The target is olivetolic acid cyclase from Cannabis sativa.

Target sequence: MAVKHLIVLKFKDEITEAQKEEFFKTYVNLVNIIPAMKDVYWGKDVTQKNKEEGYTHIVEVTFESVETIQDYIIHPAHVGFGDVYRSFWEKLLIFDYTPRK

Starting nanobody, numbered sequentially along the chain: DVQLVESGGGLVQPGGSLRLSCAASESLSNFLMMAWYRQGPGEQRELVAVITLTLITKYADSVKGRFTISRDNAKNMVYLLMSNLRPEDTAVYYCNRFYGGPWGQGTQVTVSS

Structure prediction before any mutation:
């Protein structure tokens, strides 16, 4: 059953736009390295209805199942991405859900 | 497709310095994270240092403060400046994309008196 992995994030104030672009370009490229990852998208909040919370960006990844998310979590490329980039974000909100109608 | 050629290795005494070079056959701006790895005798290849396109660096604990990774995207070069070398730094050193392949021949670094 397909699962959507959502990452809503707030960058630290000192992170530049060029660094944010690098962050997302590098994250999206993990699709080419980590077989479990499908259909990666990201974007900036366009309506800003929750701007006081400070979150500005979202990433969406599709996985074939909850089990394949675990494969992604432990994959050395994902771990290495975190090692390089964890200092960029102030906070994250993560949801994993199976789409329903 | 992409070829990476390592150079600059050699024999050096403990406490010495070497600068390794990595020449890429394509523009480095096509590679987000570049890395140096090393493989000692009978050991697995290990990550030594990483540099991103915007010049963020990370190092293995064993080399922090002694090694410096850098890149020159205009010249398609990645470098590893190695200072205060120790015998345990003896290895074949490789450059590559972060979790990429194929591997080049590497360059041998030998630290001994």
């Amino acid at each position: 059953m397909a699962v959507k992995h959502l990452i809503v994030l707030k960058f630290k104030d000192e992170i530049t736009e060029a660094q944010k672009e690098e962050f997302f370009k590098t994250y999206v490229n993990l699709v080419n390295i980590i077989p479990a990852m499908k259909d990666v998208y990201w974007g900036k909040d366009v309506t800003q209805k929750n701007k006081e919370e400070g979150y500005t960006h979202i990433v969406e990844v599709t996985f074939e199942s909850v089990e394949t998310i675990q494969d992604y979590i432990i994959h050395p490329a994902h771990v290495g991405f975190g090692d390089v980039y964890r200092s960029f974000w102030e906070k994250l909100l993560i949801f994993d859900y199976t789409p329903r109608k | 497709d992409v070829q990476l050629v390592e150079s600059g290795g050699g024999l050096v005494q403990p406490g010495g310095s070497l600068r390794l070079s990595c020449a890429a056959s394509e523009s480095l701006s096509n590679f987000l994270m570049m890395a140096w790895y090393r493989q000692g005798p009978g050991e697995q290849r290990e990550l030594v240092a990483v540099i991103t396109l915007t010049l963020i660096t990370k190092y293995a604990d064993s080399v922090k403060g002694r090694f410096t990774i850098s890149r020159d995207n205009a010249k398609n070069m990645v470098y590893l400046l190695m200072s205060n070398l120790r015998p345990e730094d003896t290895a074949v050193y490789y450059c590559n994309r972060f979790y990429g392949g194929p591997w080049g021949q590497g360059t041998q670094v030998t630290v001994s008196s």

All structures and binding effects here are computed, and none has been checked by experiment.

The first mutant was L55G+G100Q, in the binder's CDR2 and CDR3 loops, where neither original residue made steady contact with the target. Predicted binding was essentially unchanged, so the starting design remained the baseline. G55 stayed out of contact, while Q100 hydrogen-bonded to target N29 and rested against I33. Why these additions brought no net gain was unclear.

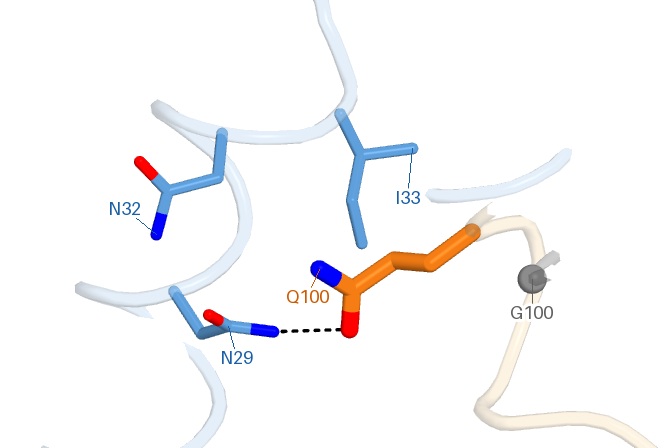
G100Q near target N29, N32 and I33, with the old side chain gray, the new one orange and target residues blue. Only one of the repeated predictions is pictured each time, with dashes for its possible hydrogen bonds; the text counts only contacts that most of the models share.

L32T+T54Q+K58R changed three contact residues. In CDR1, L32 had leaned on target K25, T26 and N29. In CDR2, T54 had hydrogen-bonded to target E22 through both backbone and side chain, and K58 had bonded to the backbone of target D83 and touched V84. Computed binding fell sharply. The model could not place the nanobody reliably, and no single mutation could be blamed.

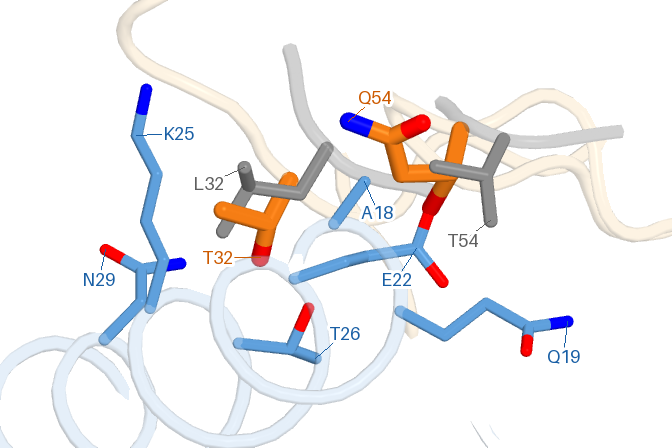
L32T and T54Q with target E22, K25, T26 and N29.

T54Q+K58R+F98Y paired the same CDR2 mutations with a change to F98, a CDR3 residue lying against target G80. This mutant was much less likely to bind, by the model, and had no dependable pose. The shared T54Q+K58R pair became a suspect, since longer side chains might have disturbed the bonds to target E22 and D83.

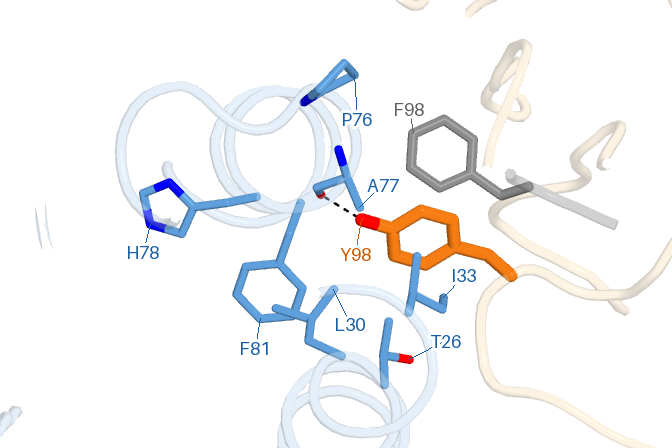
F98Y with target P76, A77 and F81.

T54E+F98I replaced the threonine bonded to target E22 and the ring covering target G80. It ranked far worse, with no convincing bound arrangement. A glutamate beside target E22 may have been repelled, and isoleucine lacks a flat face to lay against a helix, but the two effects were not separated.

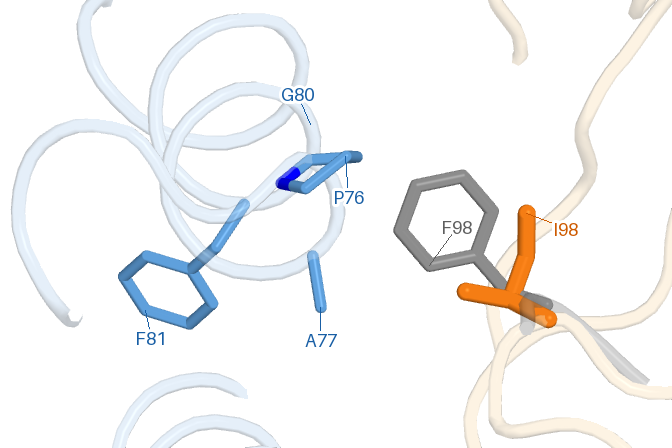
F98I laid onto the baseline pose, with target A77, G80 and F81.

L32T+F98Y+G100Q revisited the leucine on target K25, T26 and N29, the phenylalanine on target G80, and the glycine without a steady partner. Predicted binding improved, and this became the baseline. T32 hydrogen-bonded to target T26 and nestled against E22 and K25. Y98 bonded to the target backbone at A77 and F81 while touching A77 and G80. Q100 again engaged target N29 and I33, and the binder's Y99 now reached target I33 too. Adding hydrogen bonds while keeping close packing probably helped, though the credit belonged to the three mutations together.

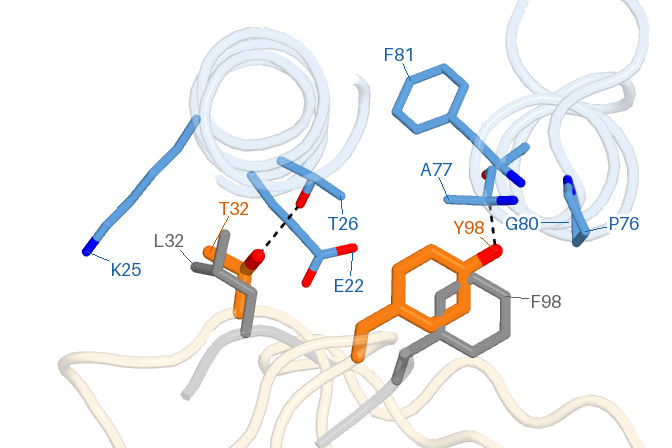
F98Y and L32T with target E22, K25, T26, A77, G80 and F81.

In S29H+T52V+Y98T, the binder's S29 in CDR1 had only grazed target K25, T52 in CDR2 had hydrogen-bonded to target E22, and Y98 had bonded to the target backbone at A77 and F81. Computed binding dropped steeply, and the pose became uncertain. Valine has no hydroxyl to offer target E22, and threonine is much shorter than tyrosine, so polar contacts were plausibly lost at both sites.

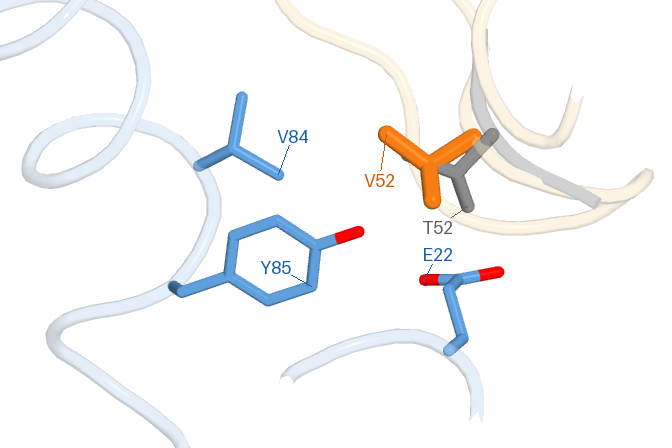
T52V laid onto the baseline pose, with target E22, V84 and Y85.

S29R+Y98H again changed the serine near target K25 and the tyrosine on target A77 and G80. The mutant ranked worse. R29 still only brushed target K25. H98 kept the packing but lacked the backbone hydrogen bonds, and Y99 lost touch with target I33. This suggested that position 98 benefited from tyrosine's long-reaching hydroxyl, although S29R may have contributed.

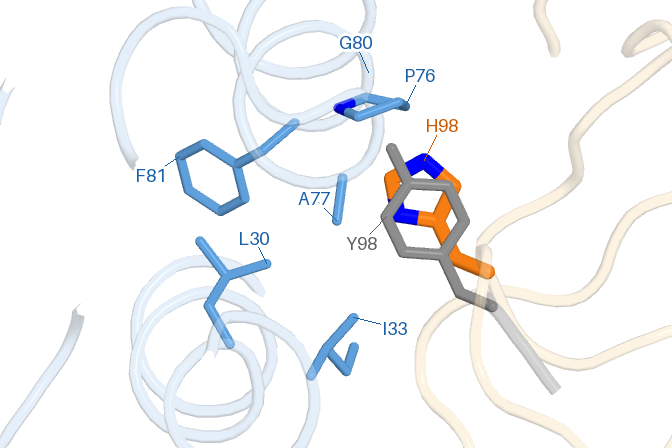
Y98H with target A77, G80 and F81.

T52N altered only the threonine that bonded to and rested on target E22. By the model, it was more likely to bind, and it became the baseline. N52 hydrogen-bonded to both target E22 and Y85 and lay against V84 and Y85. Its neighbors adjusted: the binder's N30 gained a backbone bond to target K25, M33 reached target Y85, and L53 settled against target E22, while T54 let go of E22. The longer amide seemed to help by bridging two target helices.

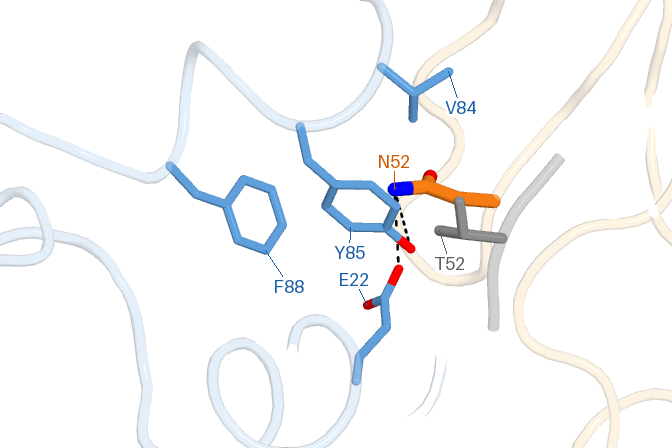
T52N with target E22, V84, Y85 and F88.

N30G removed the side chain of a CDR1 residue whose backbone bonded to target K25. Predicted binding held about level, and the baseline stayed. G30 made the same bond, so the asparagine side chain appeared dispensable.

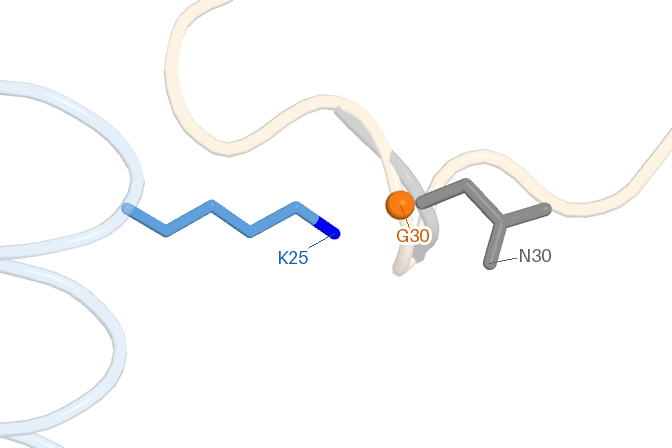
N30G beside target K25.

L53Y+T54K changed adjacent CDR2 residues. L53 had packed against target E22 and bonded to it through its backbone, and T54 now rested on target Q19. Predicted binding was greatly reduced, with no trustworthy pose. Lysine might seem a natural partner for nearby target E22, but the two larger side chains may have crowded this turn.

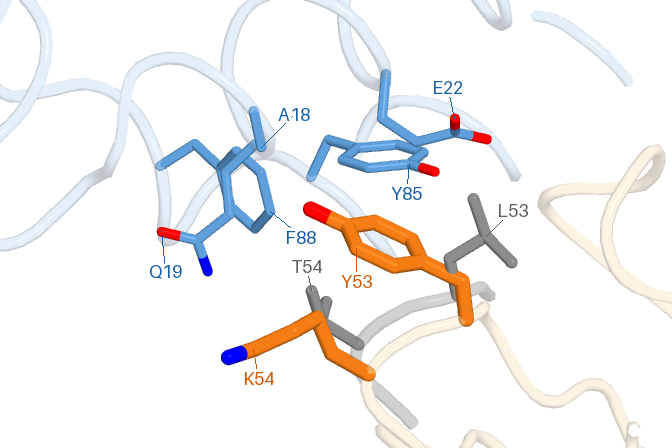
L53Y and T54K with target Q19, E22, Y85 and F88.

T32D+L53Y+Y99R replaced the threonine bonded to target T26, the leucine on target E22, and the CDR3 tyrosine spanning target I33, P76 and A77. It ranked far below the baseline, and the model found no reliable placement. Aspartate near target E22, extra bulk at 53 and a charge on a nonpolar patch were all plausible causes.

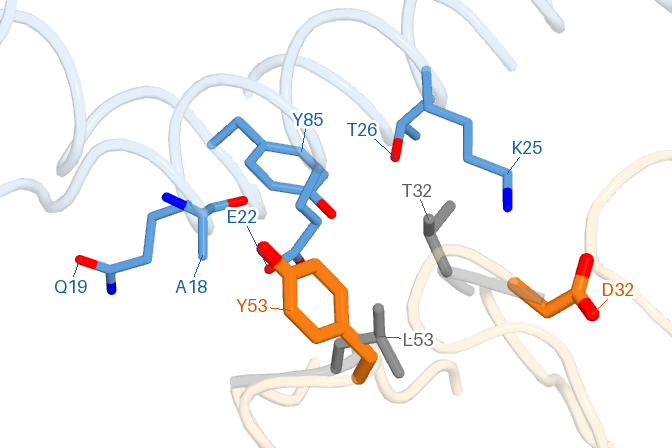
T32D and L53Y laid onto the baseline pose, with target E22, K25 and T26.

N30G+T54Q changed the asparagine whose backbone held target K25 and the threonine touching target Q19. Computed binding went up, and both mutations entered the baseline. G30 kept its backbone bond. Q54 hydrogen-bonded to target Q19 and E22 and packed against Q19 and F88, while N52 gave up its bond to E22. Since N30G alone had been neutral, glutamine probably supplied the gain. T54Q had appeared in two poorly ranked mutants, but both also carried K58R and still had T52, so its setting seemed to matter.

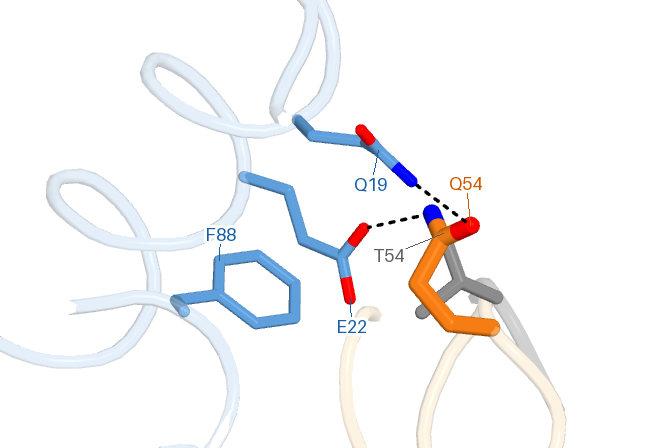
T54Q with target Q19, E22 and F88.

N52S+I56T+Y99F trimmed three side chains. N52 had sat on target V84 and Y85, I56 in CDR2 on target V84, and Y99 on target I33, P76 and A77. The model judged this mutant far less likely to bind and could not settle on a pose. The smaller, polar CDR2 residues may have covered target V84 poorly, and the cost of losing Y99's hydroxyl remained unknown.

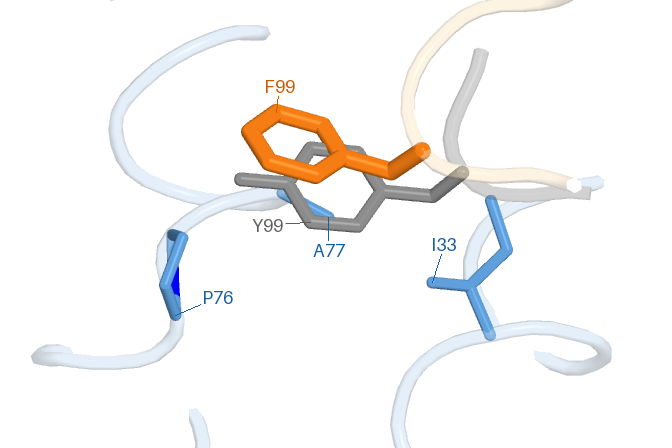
Y99F with target I33, P76 and A77.

Q54L exchanged the glutamine that bonded to target Q19 and E22 and touched F88 for a nonpolar residue of similar size. Computed binding went down sharply. L54 still packed against target Q19 and F88, but both hydrogen bonds were gone. With only one residue changed, this was good evidence that the amide mattered and that filling the space was not enough.

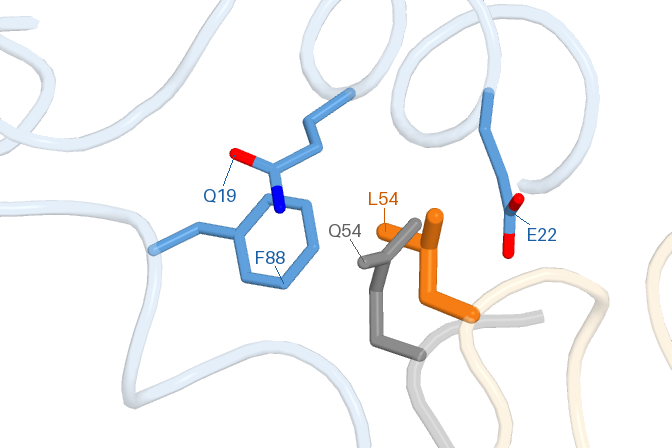
Q54L with target Q19, E22 and F88.

K58T+Y99I+Q100L replaced a lysine now salt-bridged to target D83, the tyrosine on target I33, P76 and A77, and the glutamine bonded to target N29. Predicted binding was much reduced, and no pose was credible. Threonine cannot form a salt bridge, leucine's side chain cannot hydrogen-bond, and isoleucine covers less surface than tyrosine. Any of these could have contributed.

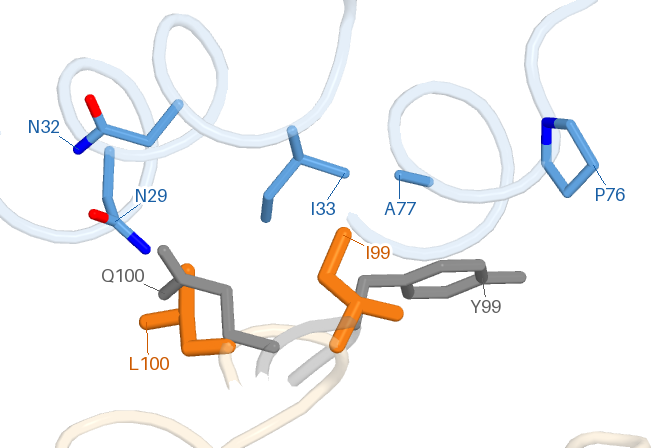
Y99I and Q100L laid onto the baseline pose, with target N29, I33, P76 and A77.

Y99W enlarged the ring resting on target I33, P76 and A77. It ranked worse, and the baseline stood. W99 kept all those contacts and added target H75, so the contacts did not explain the decline. The bigger ring may simply have fitted less comfortably.

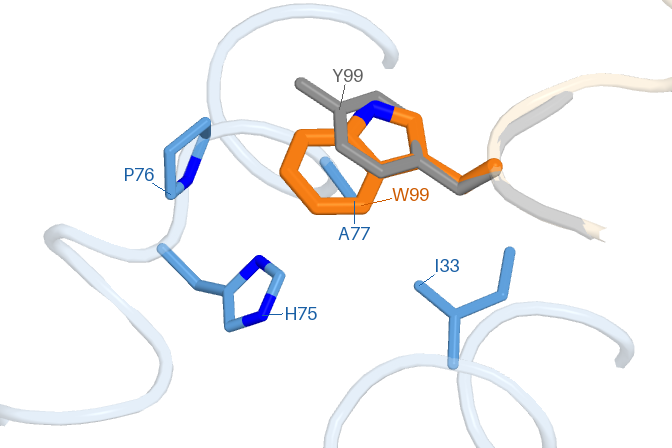
Y99W with target I33, H75, P76 and A77.

The best design overall was L32T+F98Y+G100Q+T52N+N30G+T54Q. It ranked far better than the start and had a confidently predicted interface.

Final sequence: DVQLVESGGGLVQPGGSLRLSCAASESLSGFTMMAWYRQGPGEQRELVAVINLQLITKYADSVKGRFTISRDNAKNMVYLLMSNLRPEDTAVYYCNRYYQGPWGQGTQVTVSS

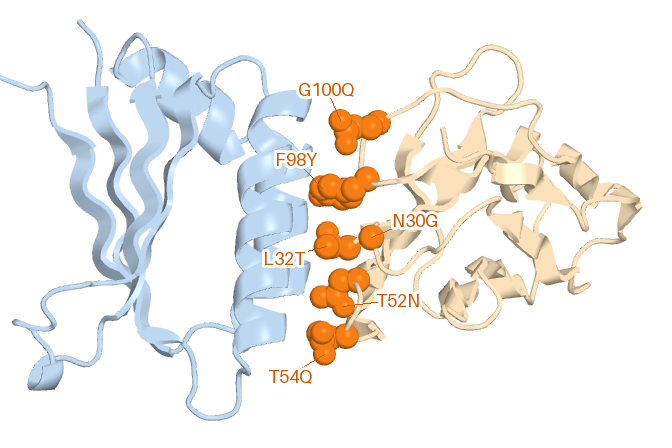
The final complex, with the target pale blue, the binder pale orange and side chains that differ from the start as orange spheres.

On this helical face of the target, the predictions favor neutral polar side chains that pack and hydrogen-bond at once. The clearest cases are in CDR2: asparagine at binder position 52 against target V84 and Y85, and glutamine at 54 bonding to target Q19 and E22. Favored as a group are threonine at 32 for target T26, tyrosine at 98 for the target backbone at A77 and F81, and glutamine at 100 for target N29.

Around these, the preferred design keeps M33 and I56 on target V84, L53 on target E22, K58 paired with target D83, and Y99 across target I33, P76 and A77. Binder position 30 appears to need only its backbone. The predictions argue directly against leucine at 54 and tryptophan at 99. Less certainly, because these came in combinations, they disfavor acidic residues near target E22, tyrosine at 53, replacing K58, and smaller side chains at 52 or 98.